The target is a Nas2 N-terminal domain-containing protein from Acariformes.

Target sequence: MMSSDTANDRQQALRKELLDLNSQRSKLENDIKEWQSILASQSVGMNDSLVDNNGFPRNDIDIHQIRIARNKIICLNNDIKILMTQIEEKLFAFHDLAKSQDNTNDTNSHK

Starting nanobody sequence: EVQLVESGGGLVQPGGSLRLSCAASGFTIEDYAVIGWVRRAPGKGEELVARLFVVLGWTSYADSVKGRFTISADISKNTAYLQMNSLRVEDTAVYYCAKSSDFSIFRPNYFDYWGQGTLVTVSS

Co-folded model of the target and the binder:
Amino acid sequence: MMSSDTANDRQQALRKELLDLNSQRSKLENDIKEWQSILASQSVGMNDSLVDNNGFPRNDIDIHQIRIARNKIICLNNDIKILMTQIEEKLFAFHDLAKSQDNTNDTNSHK
Amino acid sequence: EVQLVESGGGLVQPGGSLRLSCAASGFTIEDYAVIGWVRRAPGKGEELVARLFVVLGWTSYADSVKGRFTISADISKNTAYLQMNSLRVEDTAVYYCAKSSDFSIFRPNYFDYWGQGTLVTVSS
């Protein structure tokens, strides 16, 4: 059973870890925006065709850069999913610790 | 006892603004709250309008209100807010403040504490 001071220290540590993880998530989202701007600069999305009506590679776009950008976006999105899972675990731990320190000792009363 | 008390509802013309308040007691909103604003319009079910993960500052909004509504919190007053701008007739509803102890990111949150609601009427 943790003392009040030890529980408060752990709560502050968890808060710091959450804020650090969220900062990392924000950076990854900014990196995705940068790669998305490369696609936008060529008016090509993630799923637009890279071949013309005759099946030849389009010559109005930089296909190599588009493939790199699409791959980076996919990899960064996967990294964000992992990071979001870690954040979710820390959110539940933070809540559980804060709840155990909550001033309400529940006597269940329905009126 | 956890309590949420909404205020700030009323009658407003289309294009107007209102700010709803949700005063919390019995818990500290900074430490472990996901706060939501849910509305119930006549003939429609409940719609989660806005959600705030308070400790992280994360917000999300229903598509119907994106760009017009802003959820926020004032930690020193233990109060959450919903700023509603550019109001439309279809925003007419009873607005509820709700709290979740469920911090799920990937699933809908379960809101376990609710206020009594405040009526917002948008009419010319």

All structures and binding outcomes here come from a structure prediction model, and none has been measured in the lab.

What does L56->I/F103->V do to the starting nanobody? L56, in CDR2, rests against the target's L18, N22 and L91, while F103, in CDR3, lies on the target's L91, F92 and H95. Computed binding goes up, and this design becomes the incumbent, the one that further edits build on.

V103 keeps the same partners with less bulk. I56 leaves target L91 but adds a backbone hydrogen bond to target N22, as binder W58 loses touch with target N22 and I87. The beta-branched side chains may fit these helices more neatly, though neither edit can be credited alone.

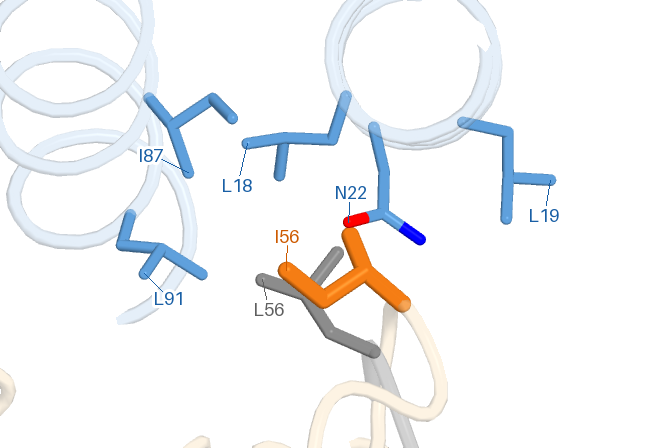
L56->I beside target L18, N22 and L91, with the old side chain in gray, the new one in orange and target residues in blue. Dashes in these pictures mark polar contacts in a single prediction; a bond that most other predictions lack is treated as absent in the text.

How does I105->F compare? In CDR3, I105 touches target M84, E88 and L91, with a backbone hydrogen bond to E88. The design ranks about the same, so the incumbent stays. The ring keeps those contacts and also reaches target I87, while other contacts come and go nearby. This spot seems to accept a larger hydrophobic group without rewarding it.

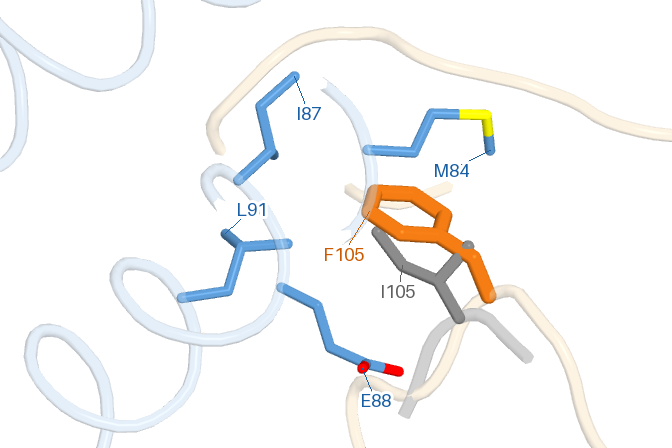
I105->F among target M84, I87, E88 and L91.

What happens with Y32->N/V103->K? Y32, in CDR1, leans on target H95, and V103 covers target L91, F92 and H95. The pair scores below the incumbent. The model cannot place it reliably, so its contacts are unknown. Lysine's charge may sit badly against leucine and phenylalanine, but the lost tyrosine could also matter.

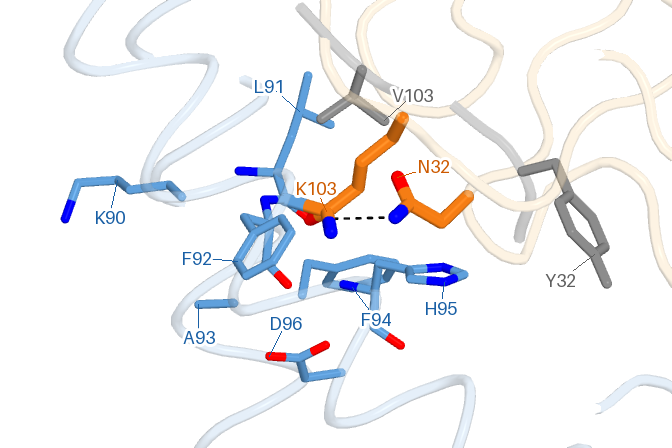
V103->K and Y32->N, with target L91, F92, F94 and H95.

Where does I56->N/V103->M land? I56 meets target L18 and N22, and V103 sits at the target's L91, F92 and H95. Computed binding goes down sharply, leaving no trustworthy arrangement to inspect. A polar amide is plausibly a poor partner for target L18, although its effect cannot be separated from that of the longer methionine.

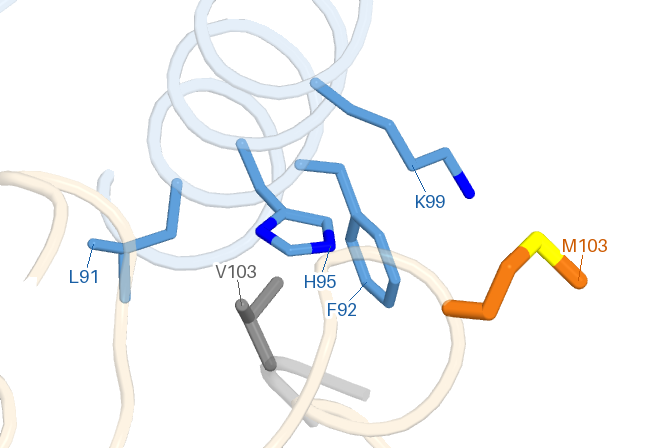
V103->M laid onto the earlier design's pose, near target L91, F92, H95 and K99.

What about V55->N alone? This CDR2 valine touches target R15 and F94. The design ranks far worse, and its placement is uncertain. Asparagine is close to valine in size, so polarity is the likely problem: an amide pressed against a phenyl ring gives up water and gets little in return.

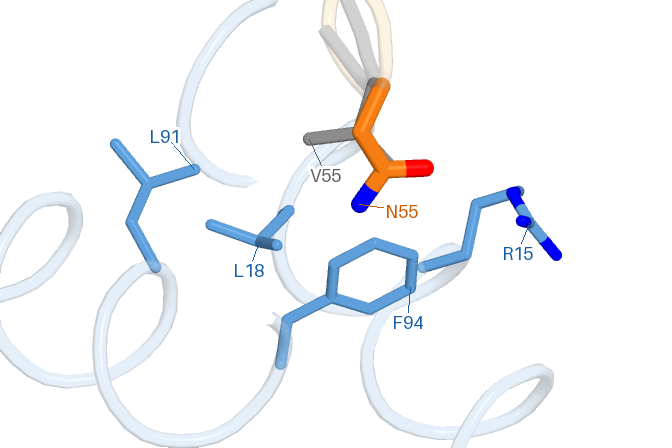
V55->N overlaid on the earlier pose, with target R15, L18, L91 and F94.

How does D31->S/W58->Q fare? D31, in CDR1, only grazes target Q11, R15, F94, H95 and A98, while W58, in CDR2, rests on target M84. It ranks worse than the incumbent, with no dependable structure. Glutamine may cover the methionine less well than a broad indole ring, but either edit could be responsible.

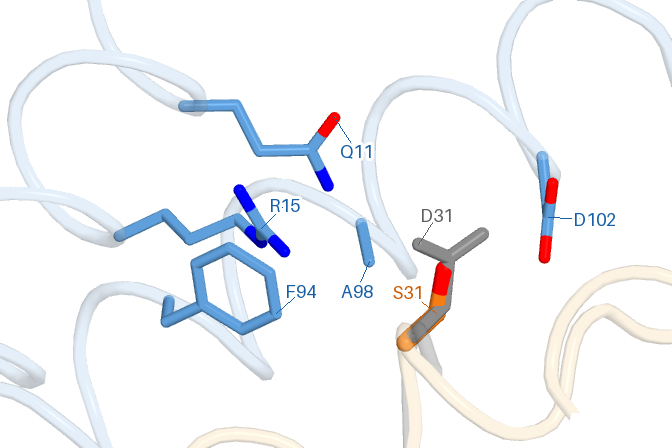
D31->S near target Q11, R15, F94 and A98.

What comes of I56->T? The isoleucine lies against target L18 and N22 and has a backbone hydrogen bond to the latter. This design scores far below the incumbent, and the model does not settle on a complex. Threonine keeps the beta branch but is smaller and carries a hydroxyl, which suggests that the position needs nonpolar bulk and that branching is not enough.

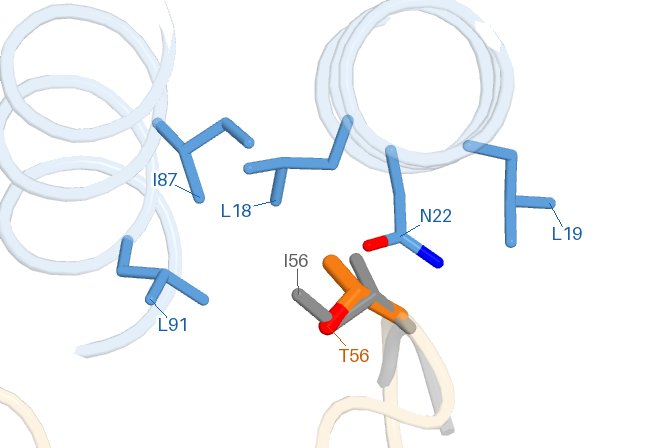
I56->T set onto the earlier pose, beside target L18, L19 and N22.

What is the effect of F53->L/W58->L? These CDR2 aromatics contact target L91 and M84, respectively. Computed binding goes down a long way, and the new contacts cannot be read with confidence. Both replacements are still hydrophobic, so the reach or flat shape of at least one ring probably matters.

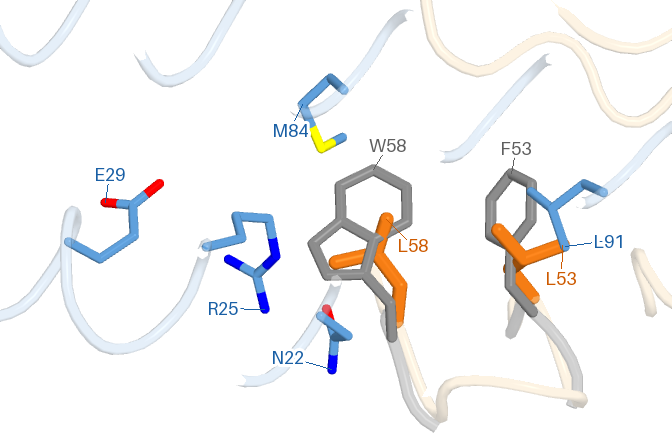
W58->L and F53->L, with target N22, R25, M84 and L91.

How do the aliphatic swaps I56->V/I105->L play out? I56 sits on target L18 and N22, and I105 on target M84, E88 and L91. The design ranks worse and has no reliable pose. Valine is a carbon shorter and leucine moves the branch point, so either might loosen a close fit.

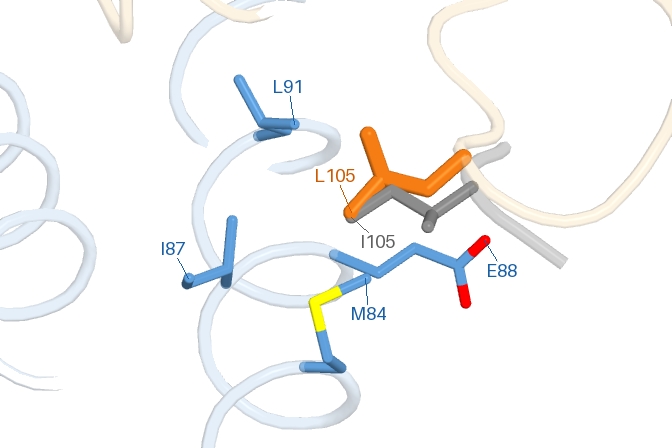
I105->L beside target M84, I87, E88 and L91.

What does S101->Y change? This CDR3 serine meets target H95 through a backbone hydrogen bond. Computed binding goes up sharply, making this the new incumbent.

The tyrosine now lies against target H95, and a ring probably offers the histidine much more surface than serine can. Elsewhere, binder Y32 gains contact with target F94 and a hydrogen bond to target D102, and binder I56 reaches target L19. The improvement comes even though binder E30 loses its salt bridge to target R15.

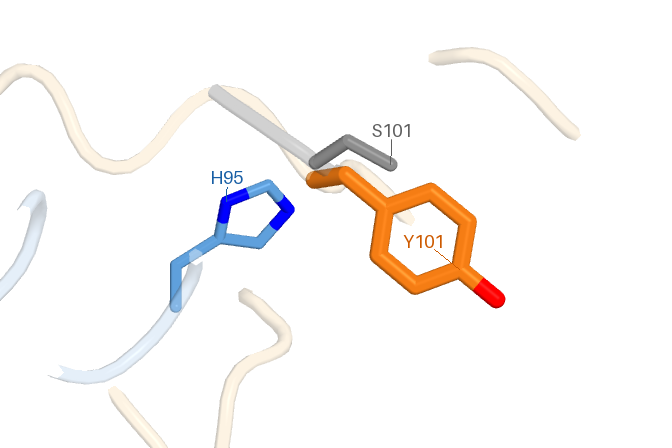
S101->Y next to target H95.

Where does D31->Y/Y101->S rank? In the incumbent, D31 forms a salt bridge with target R15 and touches target F94, while Y101 covers target H95. The design ranks far worse. Y31 contacts target Q11 and F94, binder E30 takes over the salt bridge, and S101 still touches H95 and regains its backbone hydrogen bond. Undoing the tyrosine at 101 likely explains much of the drop, though the edit at 31 may contribute.

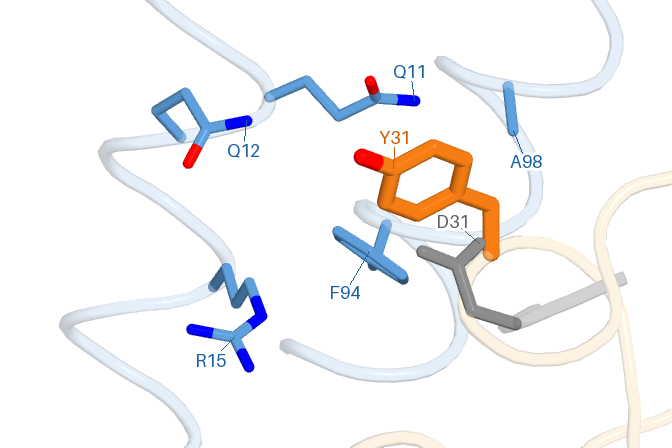
D31->Y among target Q11, R15 and F94.

And what of D31->T/W58->S? D31 pairs with target R15 and touches target F94, and W58 spans target R25 and M84. The result scores far below the incumbent, without a credible docked structure. Threonine cannot form a salt bridge and serine has little of tryptophan's surface, so either loss could account for it.

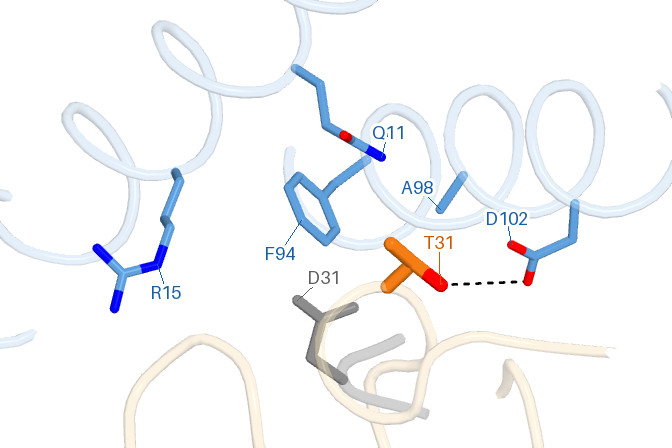
D31->T with target Q11, R15, F94 and A98.

What follows from V103->M/I105->R? V103 now touches target L91 and F92, while I105 nestles among target M84, I87, E88 and L91. Computed binding goes down steeply, and the geometry is unresolved. Arginine could in principle pair with target E88, but the mostly nonpolar surroundings may penalize its charge. Methionine's share is unknown.

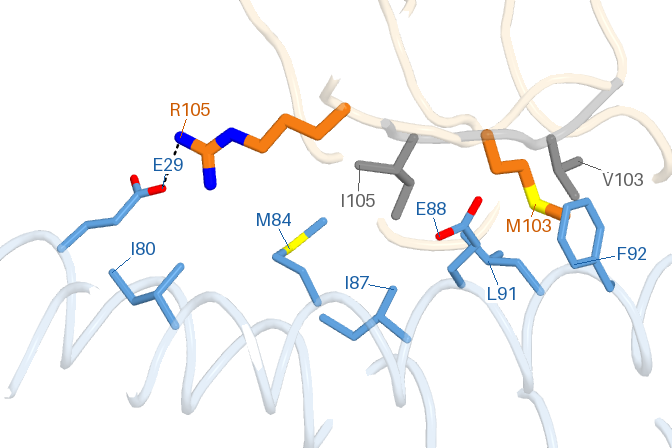
I105->R and V103->M, with target M84, I87, E88, L91 and F92.

How does V103->P/F106->L turn out? V103 contacts target L91 and F92, and F106, also in CDR3, lies across target M84, T85 and E88. This pair ranks far worse.

Proline keeps valine's partners and adds target H95. L106 touches target E88 and makes a backbone hydrogen bond to it, but no longer reaches M84 or T85. Binder D31 also loses its salt bridge, and both it and binder Y32 leave target F94. The missing ring at 106 is a plausible cause, though it is not tested alone.

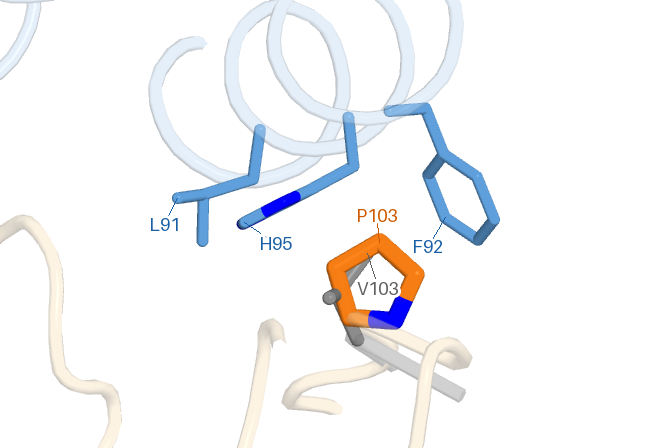
V103->P against target L91, F92 and H95.

What does I56->W/F106->R bring? I56 fits against target L18, L19 and N22, and F106 against target M84, T85 and E88. The design scores far below the incumbent and cannot be positioned with any certainty. Tryptophan may be too bulky at 56, and arginine may be a poor substitute for a phenyl ring lying on a helix.

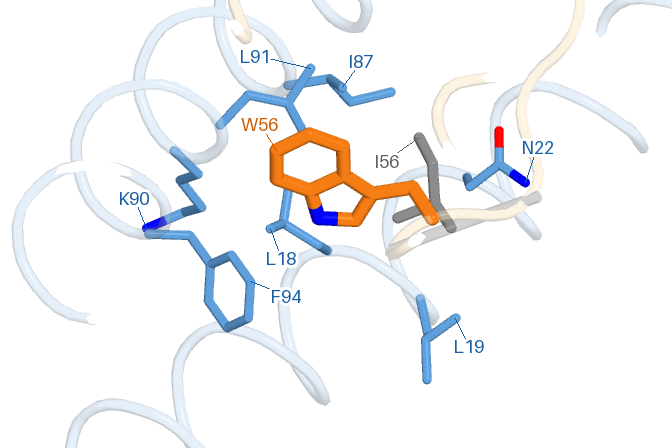
I56->W placed on the earlier pose, near target L18, L19, N22 and L91.

What happens with Y32->L/V103->P? Y32 touches target F94, H95, A98, K99 and D102, hydrogen bonding to the last, and V103 touches target L91 and F92. Computed binding goes up, and both edits pass into a new incumbent.

P103 contacts target L91, F92 and H95, while L32 only brushes H95. Binder A33 also settles onto H95, and binder F106 gains a backbone hydrogen bond to target E88. Meanwhile, binder D31 lets go of target R15 and F94, and binder I56 of target L19. With so much lost, the contacts do not readily explain the gain. Proline may steady CDR3, and its presence here suggests that F106->L was the costly half of the earlier pairing.

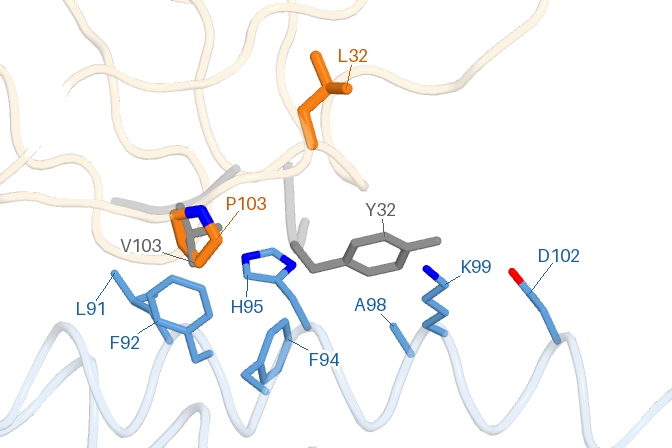
V103->P and Y32->L, with target L91, F92, H95, A98 and D102.

How does W58->E compare? The tryptophan lies over target R25 and M84. The design ranks far worse than the incumbent. Glutamate makes a salt bridge with target R25 and a hydrogen bond to target N22, but the M84 contact disappears, as does binder I56's backbone hydrogen bond to N22. The new polar bonds, which compete with water, apparently do not repay the loss of the ring.

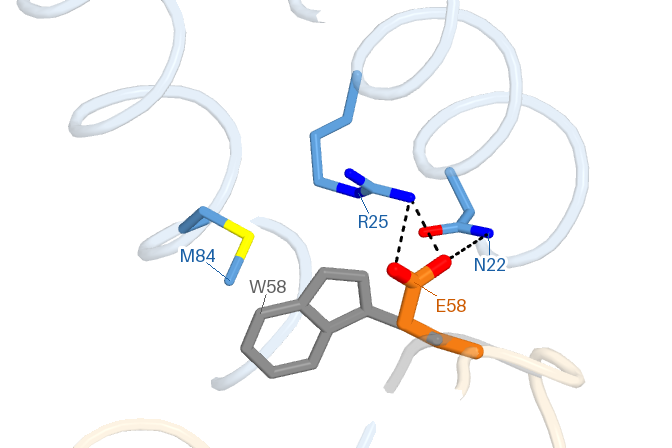
W58->E beside target N22, R25 and M84.

What does I105->R do on its own? In this incumbent, I105 touches target M84 and E88, with a backbone hydrogen bond to E88. Computed binding goes down heavily, and no clear pose emerges. Since phenylalanine was tolerated here, charge is a likelier problem than size alone.

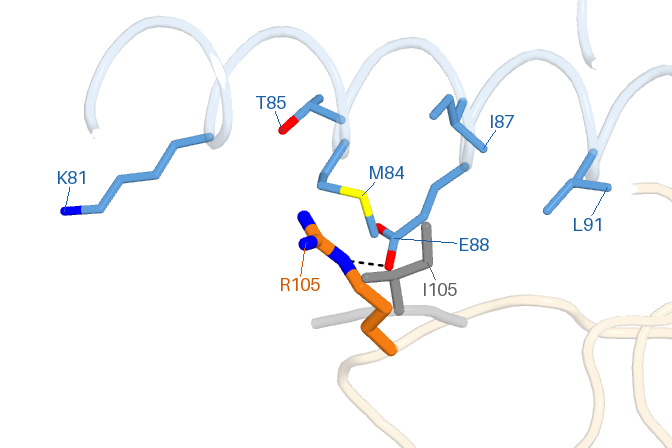
I105->R among target M84, I87, E88 and L91.

Where does the combination V55->N/I105->R stand? V55 rests on target F94, and I105 on target M84 and E88. It scores far below the incumbent, with contacts too uncertain to describe. Each edit has already caused a large drop alone, which fits a need for nonpolar side chains at both positions.

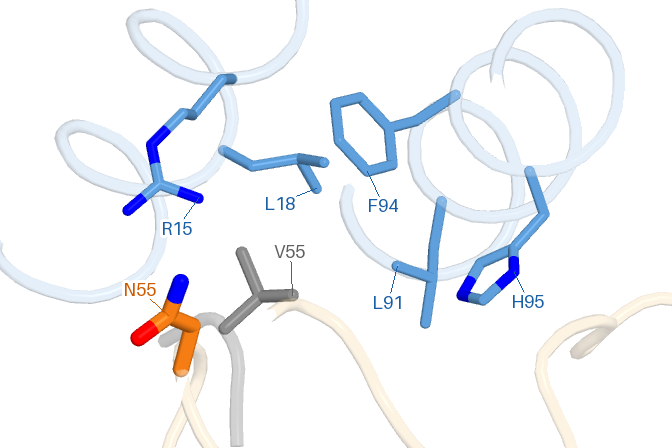
V55->N near target R15, L18, L91 and F94.

The best design overall carries Y32->L/L56->I/S101->Y/F103->P relative to the start. It ranks far better than the starting nanobody, and its interface is predicted with confidence.

Final sequence: EVQLVESGGGLVQPGGSLRLSCAASGFTIEDLAVIGWVRRAPGKGEELVARLFVVIGWTSYADSVKGRFTISADISKNTAYLQMNSLRVEDTAVYYCAKSYDPSIFRPNYFDYWGQGTLVTVSS

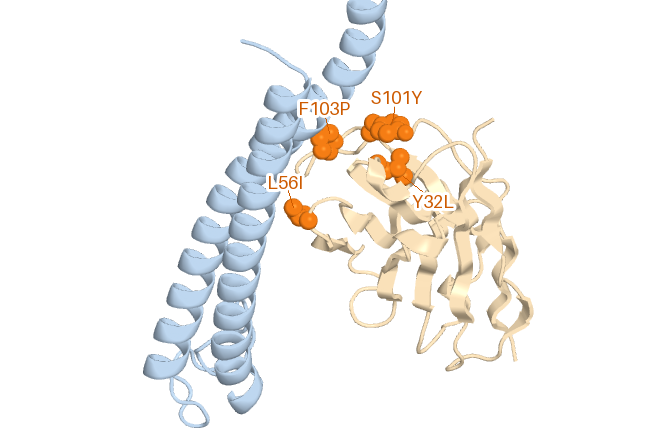
The whole final complex, with the target in pale blue, the binder in pale orange and side chains that differ from the start as orange spheres.

The predictions favor a binder that covers this target's helices with well-fitted hydrophobic side chains. In CDR2, that means valine at 55 on target F94, isoleucine at 56 on target L18 and N22, and tryptophan at 58 across target R25 and M84. In CDR3, they favor a compact nonpolar residue, proline or valine, at 103 against target L91, F92 and H95. Isoleucine or phenylalanine at 105 and, probably, an aromatic ring at 106 suit target M84 and E88, with backbone hydrogen bonds engaging the glutamate.

Tyrosine at binder position 101 gives the clearest single gain. It meets target H95 when introduced, although in the final model that histidine's main partners are binder A33 and P103. The final design does without CDR1's salt bridges to target R15.

The predictions disfavor small polar residues at binder positions 55 and 56 and, on the less direct evidence of paired edits, shrinking the rings at 53, 58 or 106. They also disfavor glutamate at 58 and arginine at 105, even though the target offers an opposite charge beside each.